# Designing a nanobody against an OsmC-like protein

The starting design is a 122-residue nanobody set against a largely helical surface of an OsmC-like protein from Alloiococcus otitis. All structures and binding effects here are model predictions, and experiments might show otherwise.

Target sequence: MENEAGHQVHMDDEVDKGGDRSAMTPAELLTASLAGCMGISIMTSLLNYKEPVEELSLDLDFVKSDKPPNRVEEIKMIINIKTEIPKDRIDRIVKLSHEKYCTVSNTLKAETSYEINYL

Starting nanobody: QVQLVESGGGSAQPGGSLRLSCAVSGSGIIPFTIGWFRQAPGKQRELVARINELEDTINYADSVKGRFTISRDNGWNTVYLQSNSLKPEDSAVYYCNVDVGDMRTGEEYEYWGQGTQVTVSS

Modelled complex:
Amino acid sequence: MENEAGHQVHMDDEVDKGGDRSAMTPAELLTASLAGCMGISIMTSLLNYKEPVEELSLDLDFVKSDKPPNRVEEIKMIINIKTEIPKDRIDRIVKLSHEKYCTVSNTLKAETSYEINYL
Amino acid sequence: QVQLVESGGGSAQPGGSLRLSCAVSGSGIIPFTIGWFRQAPGKQRELVARINELEDTINYADSVKGRFTISRDNGWNTVYLQSNSLKPEDSAVYYCNVDVGDMRTGEEYEYWGQGTQVTVSS
């Protein structure tokens, strides 16, 4: 399982502002929260299936507004999954996770979207 | 915490209908399967019907097939049991049962409602 919930969070600035990139920026933490919520929701939904989930990872990218306070406007997810569970079930589970179960995706002003990459 | 609210029980004549509902609420859970069990006096609790979160796996007890229909709302939190062609032997306390996945722990838990009485005249 690539999705994880940290018990501690470390933050840093961008390198050109005195950060050393040893920790995530605030915008990166925002997107990591979405990734964690979606990943946990998907994996929890898949507990009912006998077929294993061999891989699950989420790649996220975001777009900030050009105007202060430079809010995150969009977050796009690529959901990479390797499993013998039928694709049409995975499609429906991810959709339900996004629309119903993920607290973060339902909380954000930012528009969130996803694509599923079947490995 | 998970809460289950059952409603729709009551009395019916033979051949009549009742619609039971079970509303599930709780933070940080995914309700996988929601179903109905029933228990008549002196009998063991028995499955009546179950439906999964995708509405593509539905199980009925043989004794109710063709007469009862289980359905689940778009919001995932309410399940209905439409009970048609009721018979005196359908008289029982009907319990809502839910299996949930806990998003915090990654574990499954089972919850039961308090029960609602269905009585069909003999």
């Amino acid at each position: 399982m690539e999705n994880e919930a940290g018990h501690q969070v470390h933050m840093d600035d961008e390198v050109d502002k005195g950060g050393d990139r040893s920790a995530m920026t605030p915008a990166e933490l925002l997107t990591a929260s979405l990734a964690g919520c979606m990943g946990i929701s998907i994996m929890t939904s898949l507990l009912n299936y006998k077929e294993p989930v061999e891989e699950l990872s989420l790649d996220l990218d975001f777009v900030k507004s050009d105007k202060p306070p430079n809010r995150v406007e969009e977050i796009k997810m690529i959901i990479n999954i390797k499993t013998e569970i039928p694709k049409d079930r995975i499609d429906r589970i991810v959709k339900l996770s996004h629309e119903k179960y993920c607290t973060v995706s339902n909380t954000l002003k930012a528009e969130t979207s996803y694509e599923i990459n079947y490995l | 915490q998970v809460q289950l609210v059952e409603s729709g029980g009551g009395s019916a004549q033979p051949g009549g209908s009742l619609r039971l509902s079970c509303a599930v609420s709780g933070s940080g859970i995914i309700p996988f399967t929601i179903g109905w069990f029933r228990q008549a006096p002196g009998k063991q609790r028995e499955l009546v019907a179950r439906i999964n979160e995708l509405e593509d796996t539905i199980n009925y007890a043989d004794s109710v097939k063709g007469r009862f229909t289980i359905s689940r709302d778009n919001g995932w939190n309410t399940v209905y049991l439409q009970s048609n062609s009721l018979k005196p032997e359908d008289s029982a306390v009907y319990y809502c049962n839910v299996d949930v996945g806990d998003m915090r722990t990654g574990e499954e838990y089972e919850y039961w409602g308090q029960g609602t009485q269905v009585t069909v005249s003999s």

Numbering is sequential along each chain, with no antibody scheme. The binder's CDR1 residues I30 and F32 and CDR3 residue M103 gather around target T44. In CDR2, L54 and D56 meet target R89 and R92, while framework W76 rests against target K100 and Y101. This design is the first baseline, and each candidate adds mutations to the best design so far.

## 1. Candidate T57Y/M103W

The binder's T57, in CDR2, only grazes target R89, while M103 lies against target I40, S41 and T44. Put simply, T57Y/M103W is predicted to make this binder stick less tightly. No reliable bound arrangement emerges. Rigid tryptophan may not fit where flexible methionine does, though the tyrosine could also be responsible.

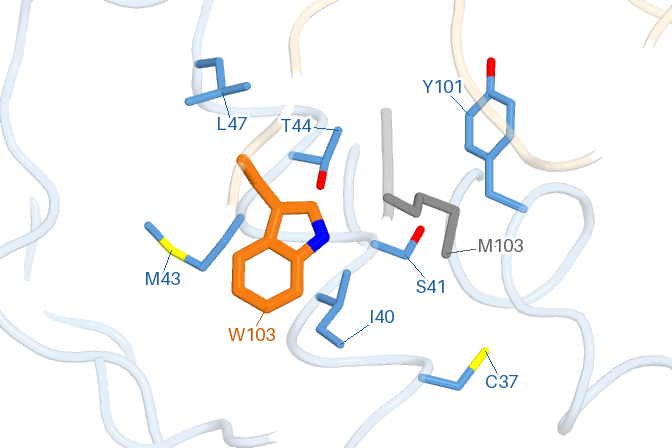
M103W, overlaid on the earlier pose near target I40, S41 and T44, with the old side chain gray, the new one orange and target residues blue. Here and below, any dashes link polar atoms that lie close in one sampled model; the discussion ignores those that don't recur across predictions.

## 2. Candidate I30F/F32H

In CDR1, I30 contacts target S41, T44 and Y101, and F32 covers target T44, S45, L47 and N48. Consider I30F/F32H, which tends to worsen predicted binding. Its placement is uncertain. Extra bulk at 30 or a smaller, more polar ring at 32 could disturb the fit.

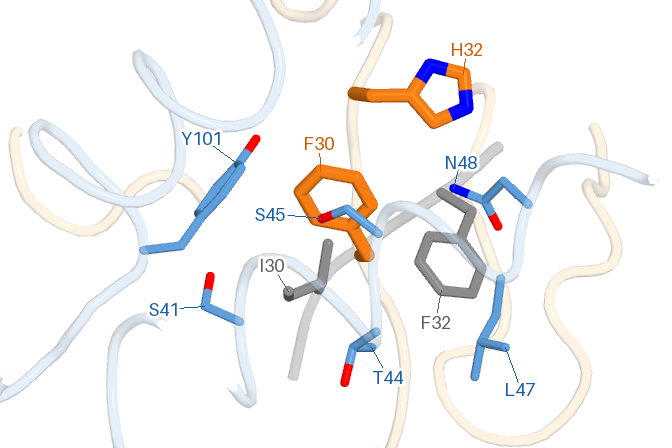
I30F/F32H beside target S41, T44, S45, L47, N48 and Y101.

## 3. Candidate P31I/E53H

The binder's P31 brushes target Y101, and E53 sits loosely near target S45, N48, Y49, L96 and Y101. The model suggests that P31I/E53H leaves affinity far higher than before.

I31 remains peripheral, but H53 forms a backbone hydrogen bond with target R92. Its neighbors rearrange: L54 trades packing against target R92 for S45 and N48, E55 gains a hydrogen bond to target Y49, and D56 loses its salt bridge to target R89. Removing a poorly paired charge or a constraining proline may let the loops settle better, although neither mutation is tested alone. Both enter the baseline.

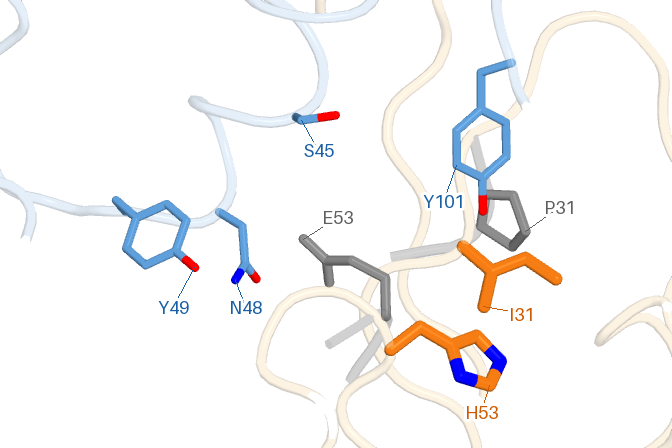
P31I/E53H with target S45, N48, Y49 and Y101.

## 4. Candidate I30K/N52Y

The binder's I30 still meets target S41, T44 and Y101, while N52 in CDR2 skims target N48. Put simply, I30K/N52Y is expected to make the binder stick far less tightly. The model cannot place it with confidence. Burying lysine's charge is probably costly, and tyrosine may crowd the interface.

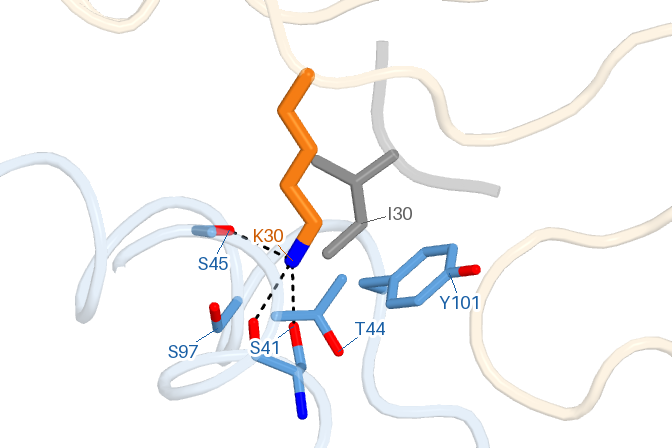
I30K near target S41, T44 and Y101.

## 5. Candidate L54I/D56F

The binder's L54 lies against target S45 and N48, with a backbone hydrogen bond to target R92. D56 forms a salt bridge with that arginine. Consider L54I/D56F, which worsens predicted binding sharply. No dependable pose results. Phenylalanine cannot replace the charge pairing, and isoleucine's branch near the backbone may fit poorly.

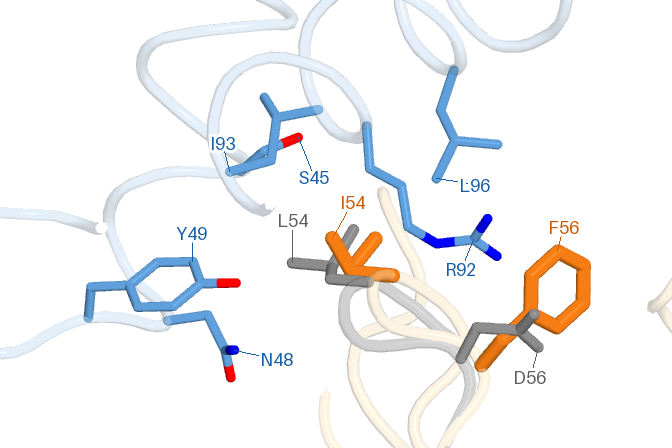
L54I/D56F, overlaid on the earlier pose near target S45, N48 and R92.

## 6. Candidate I30V/F32N

These mutations shrink the two CDR1 side chains that share target T44. The model suggests that I30V/F32N leaves affinity far lower than before. The binding geometry is unresolved, plausibly because too little nonpolar surface remains to cover the target helix.

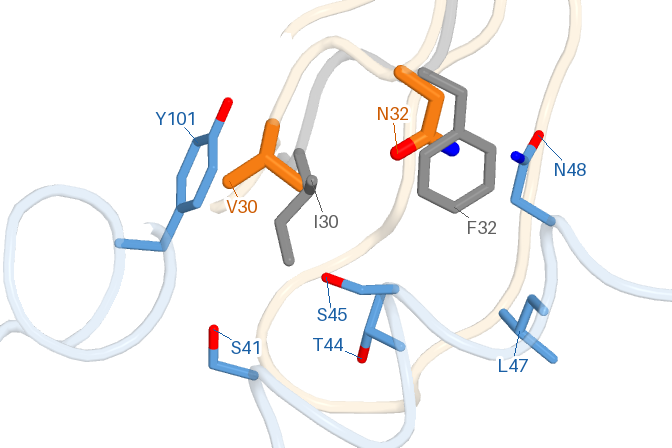
I30V/F32N, overlaid on the earlier pose near target T44, S45, L47 and Y101.

## 7. Candidate G106L/E108P

In the baseline's CDR3, G106 and E108 make only glancing contact with target L47. Put simply, G106L/E108P is predicted to make the binder stick more tightly.

L106 now nestles against target M43 and T44, while P108 stays at the margin. Leucine supplies nonpolar surface that glycine lacks, a plausible source of the gain, though proline may also help by stiffening the loop. Both mutations join the baseline.

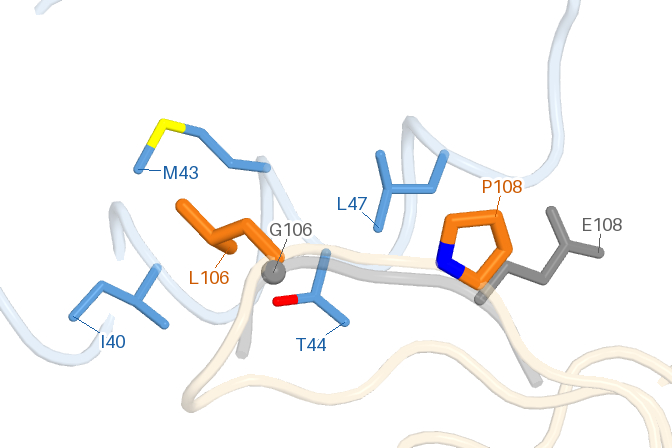
G106L/E108P beside target I40, M43, T44 and L47.

## 8. Candidate F32L/L106M

The binder's F32 spans target T44, S45, L47 and N48, and L106 contacts target M43 and T44. Consider F32L/L106M, which tends to weaken modelled binding.

L32 keeps only target S45 and N48, and M106 shifts to target I40. Binder L54 also exchanges target N48 for I93. Both mutated positions let go of target T44, suggesting that hydrophobicity needs the appropriate shape.

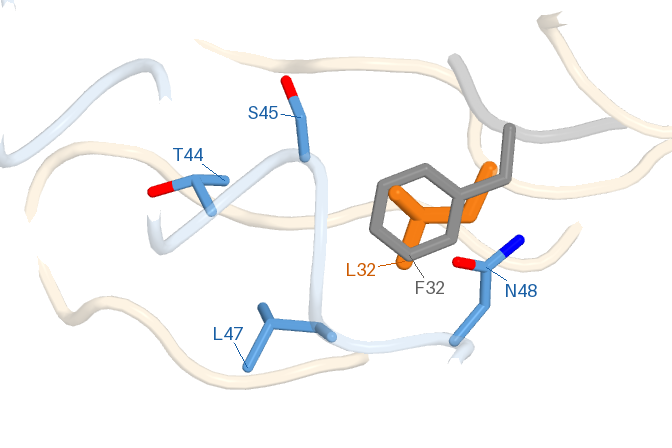
F32L against target T44, S45, L47 and N48.

## 9. Candidate I30V/F32L

The binder's I30 and F32 together cover the target helix from S41 to N48, along with Y101. The model suggests that I30V/F32L leaves affinity much lower.

V30 gains target S45 but loses S41, and L32 again misses target T44 and L47. Binder L54 loses target N48, and D56 its salt bridge to target R92. Trimming CDR1 apparently loosens CDR2 as well.

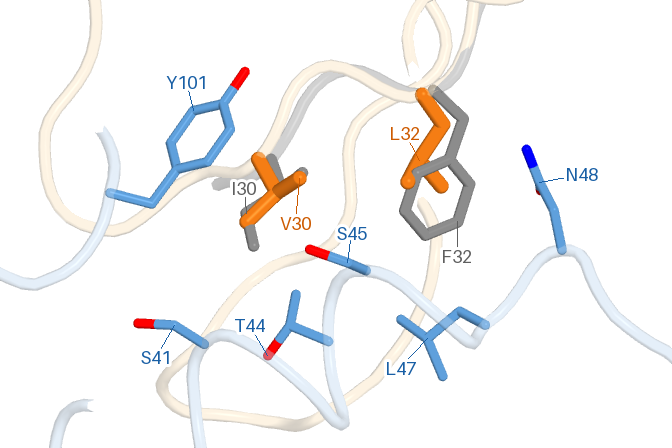
I30V/F32L among target S41, T44, S45, L47, N48 and Y101.

## 10. Candidate I30N/E55Y

The binder's I30 sits against target S41, T44 and Y101. E55 contacts target Y49 and R89, through a hydrogen bond and a salt bridge respectively. Put simply, I30N/E55Y is expected to make the binder stick much less tightly. No convincing complex emerges. The pair makes a nonpolar contact polar and removes a complementary charge, and either could hurt.

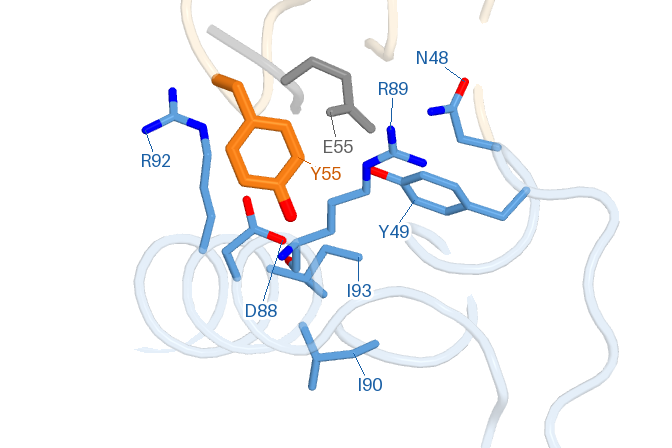
E55Y, overlaid on the earlier pose near target Y49, R89 and R92.

## 11. Candidate I30V/E55L

Here the binder's I30, beside target S41, T44 and Y101, is shortened, and E55, partner to target Y49 and R89, loses its charge. Consider I30V/E55L, which greatly worsens predicted binding.

V30 again misses target S41. L55 still touches target R89 but can form neither the salt bridge nor the hydrogen bond to Y49. A new backbone hydrogen bond between binder I31 and target Y101 seems insufficient compensation.

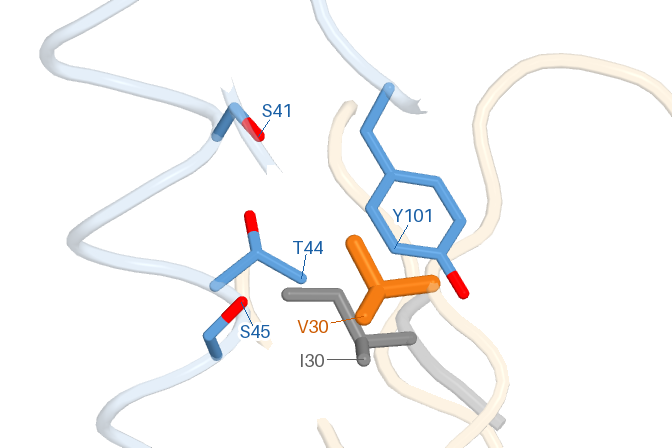
I30V near target S41, T44, S45 and Y101.

## 12. Candidate F32W/L54N

The binder's F32 and L54 both lean on target S45 and N48. The model suggests that F32W/L54N leaves affinity far below the baseline's. Its position on the target is unclear. Tryptophan may be too large for this shared patch, or asparagine too polar.

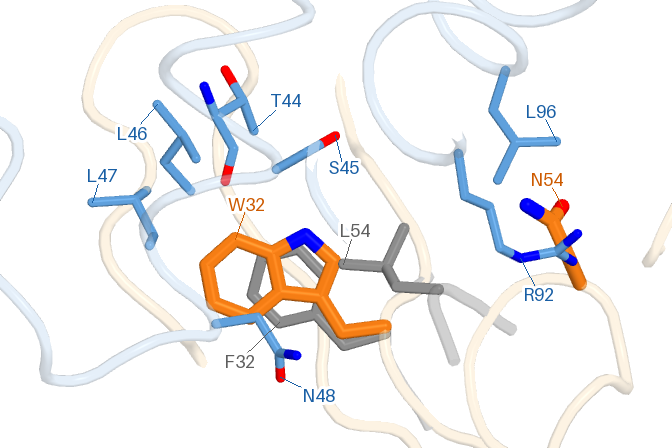
F32W/L54N, overlaid on the earlier pose near target T44, S45, N48 and R92.

## 13. Candidate H53I/E107K

The binder's H53 has a backbone hydrogen bond with target R92, and E107 in CDR3 lightly brushes target L47. Put simply, H53I/E107K is predicted to make the binder stick less tightly. Both contacts persist, and binder W76 gains contact with target Y101, so the contacts do not explain the decline.

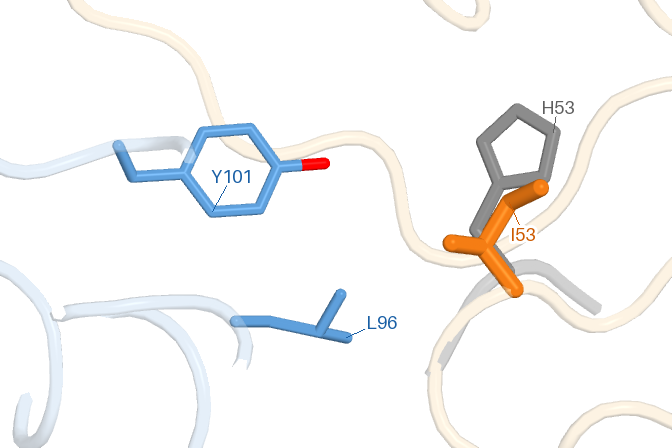
H53I near target L96 and Y101.

## 14. Candidate D102L/P108L

In CDR3, D102 grazes target T44 and P108 grazes target L47. Consider D102L/P108L, which tends to worsen computed binding.

L102 remains marginal, and although L108 settles against target L47, binder L54 loses target S45. The added contact may come at the expense of the loop's shape.

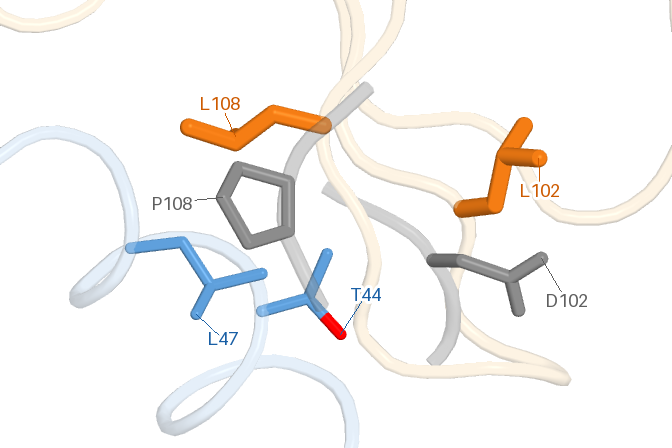
D102L/P108L beside target T44 and L47.

## 15. Candidate I29F/T105I

Neither I29 in CDR1 nor T105 in CDR3 has a persistent contact with the target. The model suggests that I29F/T105I leaves affinity far lower than before. No trustworthy pose is found, and the old contacts offer no explanation. These positions may help shape their loops.

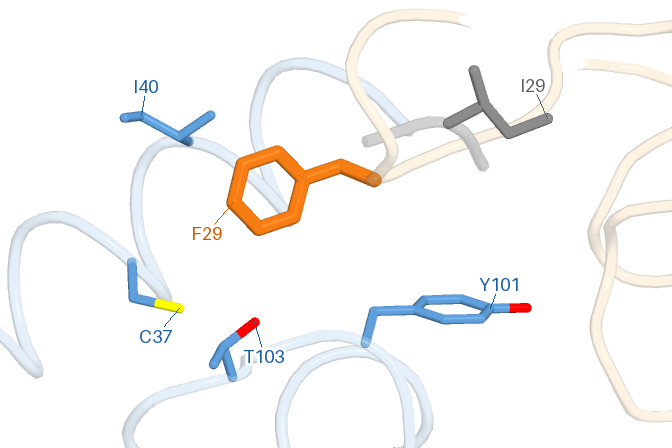
I29F near target C37, I40, Y101 and T103.

## The resulting design

The best design is candidate 7, carrying P31I/E53H/G106L/E108P. Its predicted binding is far better than the starting design's, with moderate confidence in the interface.

Final nanobody: QVQLVESGGGSAQPGGSLRLSCAVSGSGIIIFTIGWFRQAPGKQRELVARINHLEDTINYADSVKGRFTISRDNGWNTVYLQSNSLKPEDSAVYYCNVDVGDMRTLEPYEYWGQGTQVTVSS

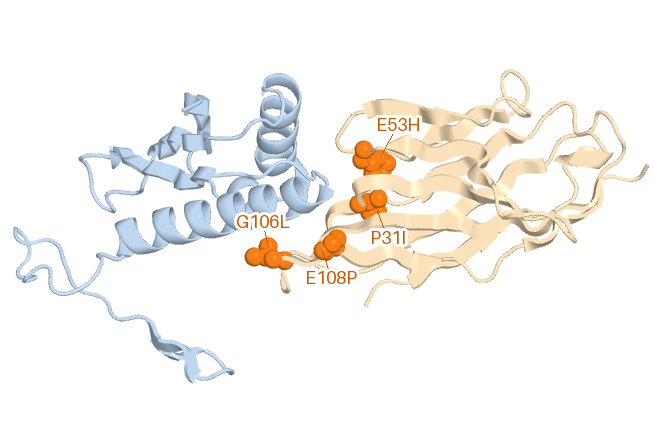
The final complex, with the target pale blue, the binder pale orange and side chains that differ from the start as orange spheres.

## What the target wants

The predictions favor closely fitted nonpolar side chains around target T44: isoleucine at binder position 30, phenylalanine at 32, methionine at 103 and leucine at 106. Binder L54 extends this cover to target S45 and N48, while framework W76 meets target L96 and K100.

Toward the target's arginines, they favor acidic partners: binder E55 for target R89 and nearby Y49, and binder D56 for target R92. That arginine also makes backbone hydrogen bonds with binder H53 and L54. The binder's I31 and P108 touch little, but each arrived in a favorable pair.

Because mutations come in pairs, individual preferences remain inferences. Still, the predictions argue against shrinking, enlarging or adding polarity at binder positions 30 and 32, removing the acids at 55 and 56, or assuming that any added hydrophobic bulk will help.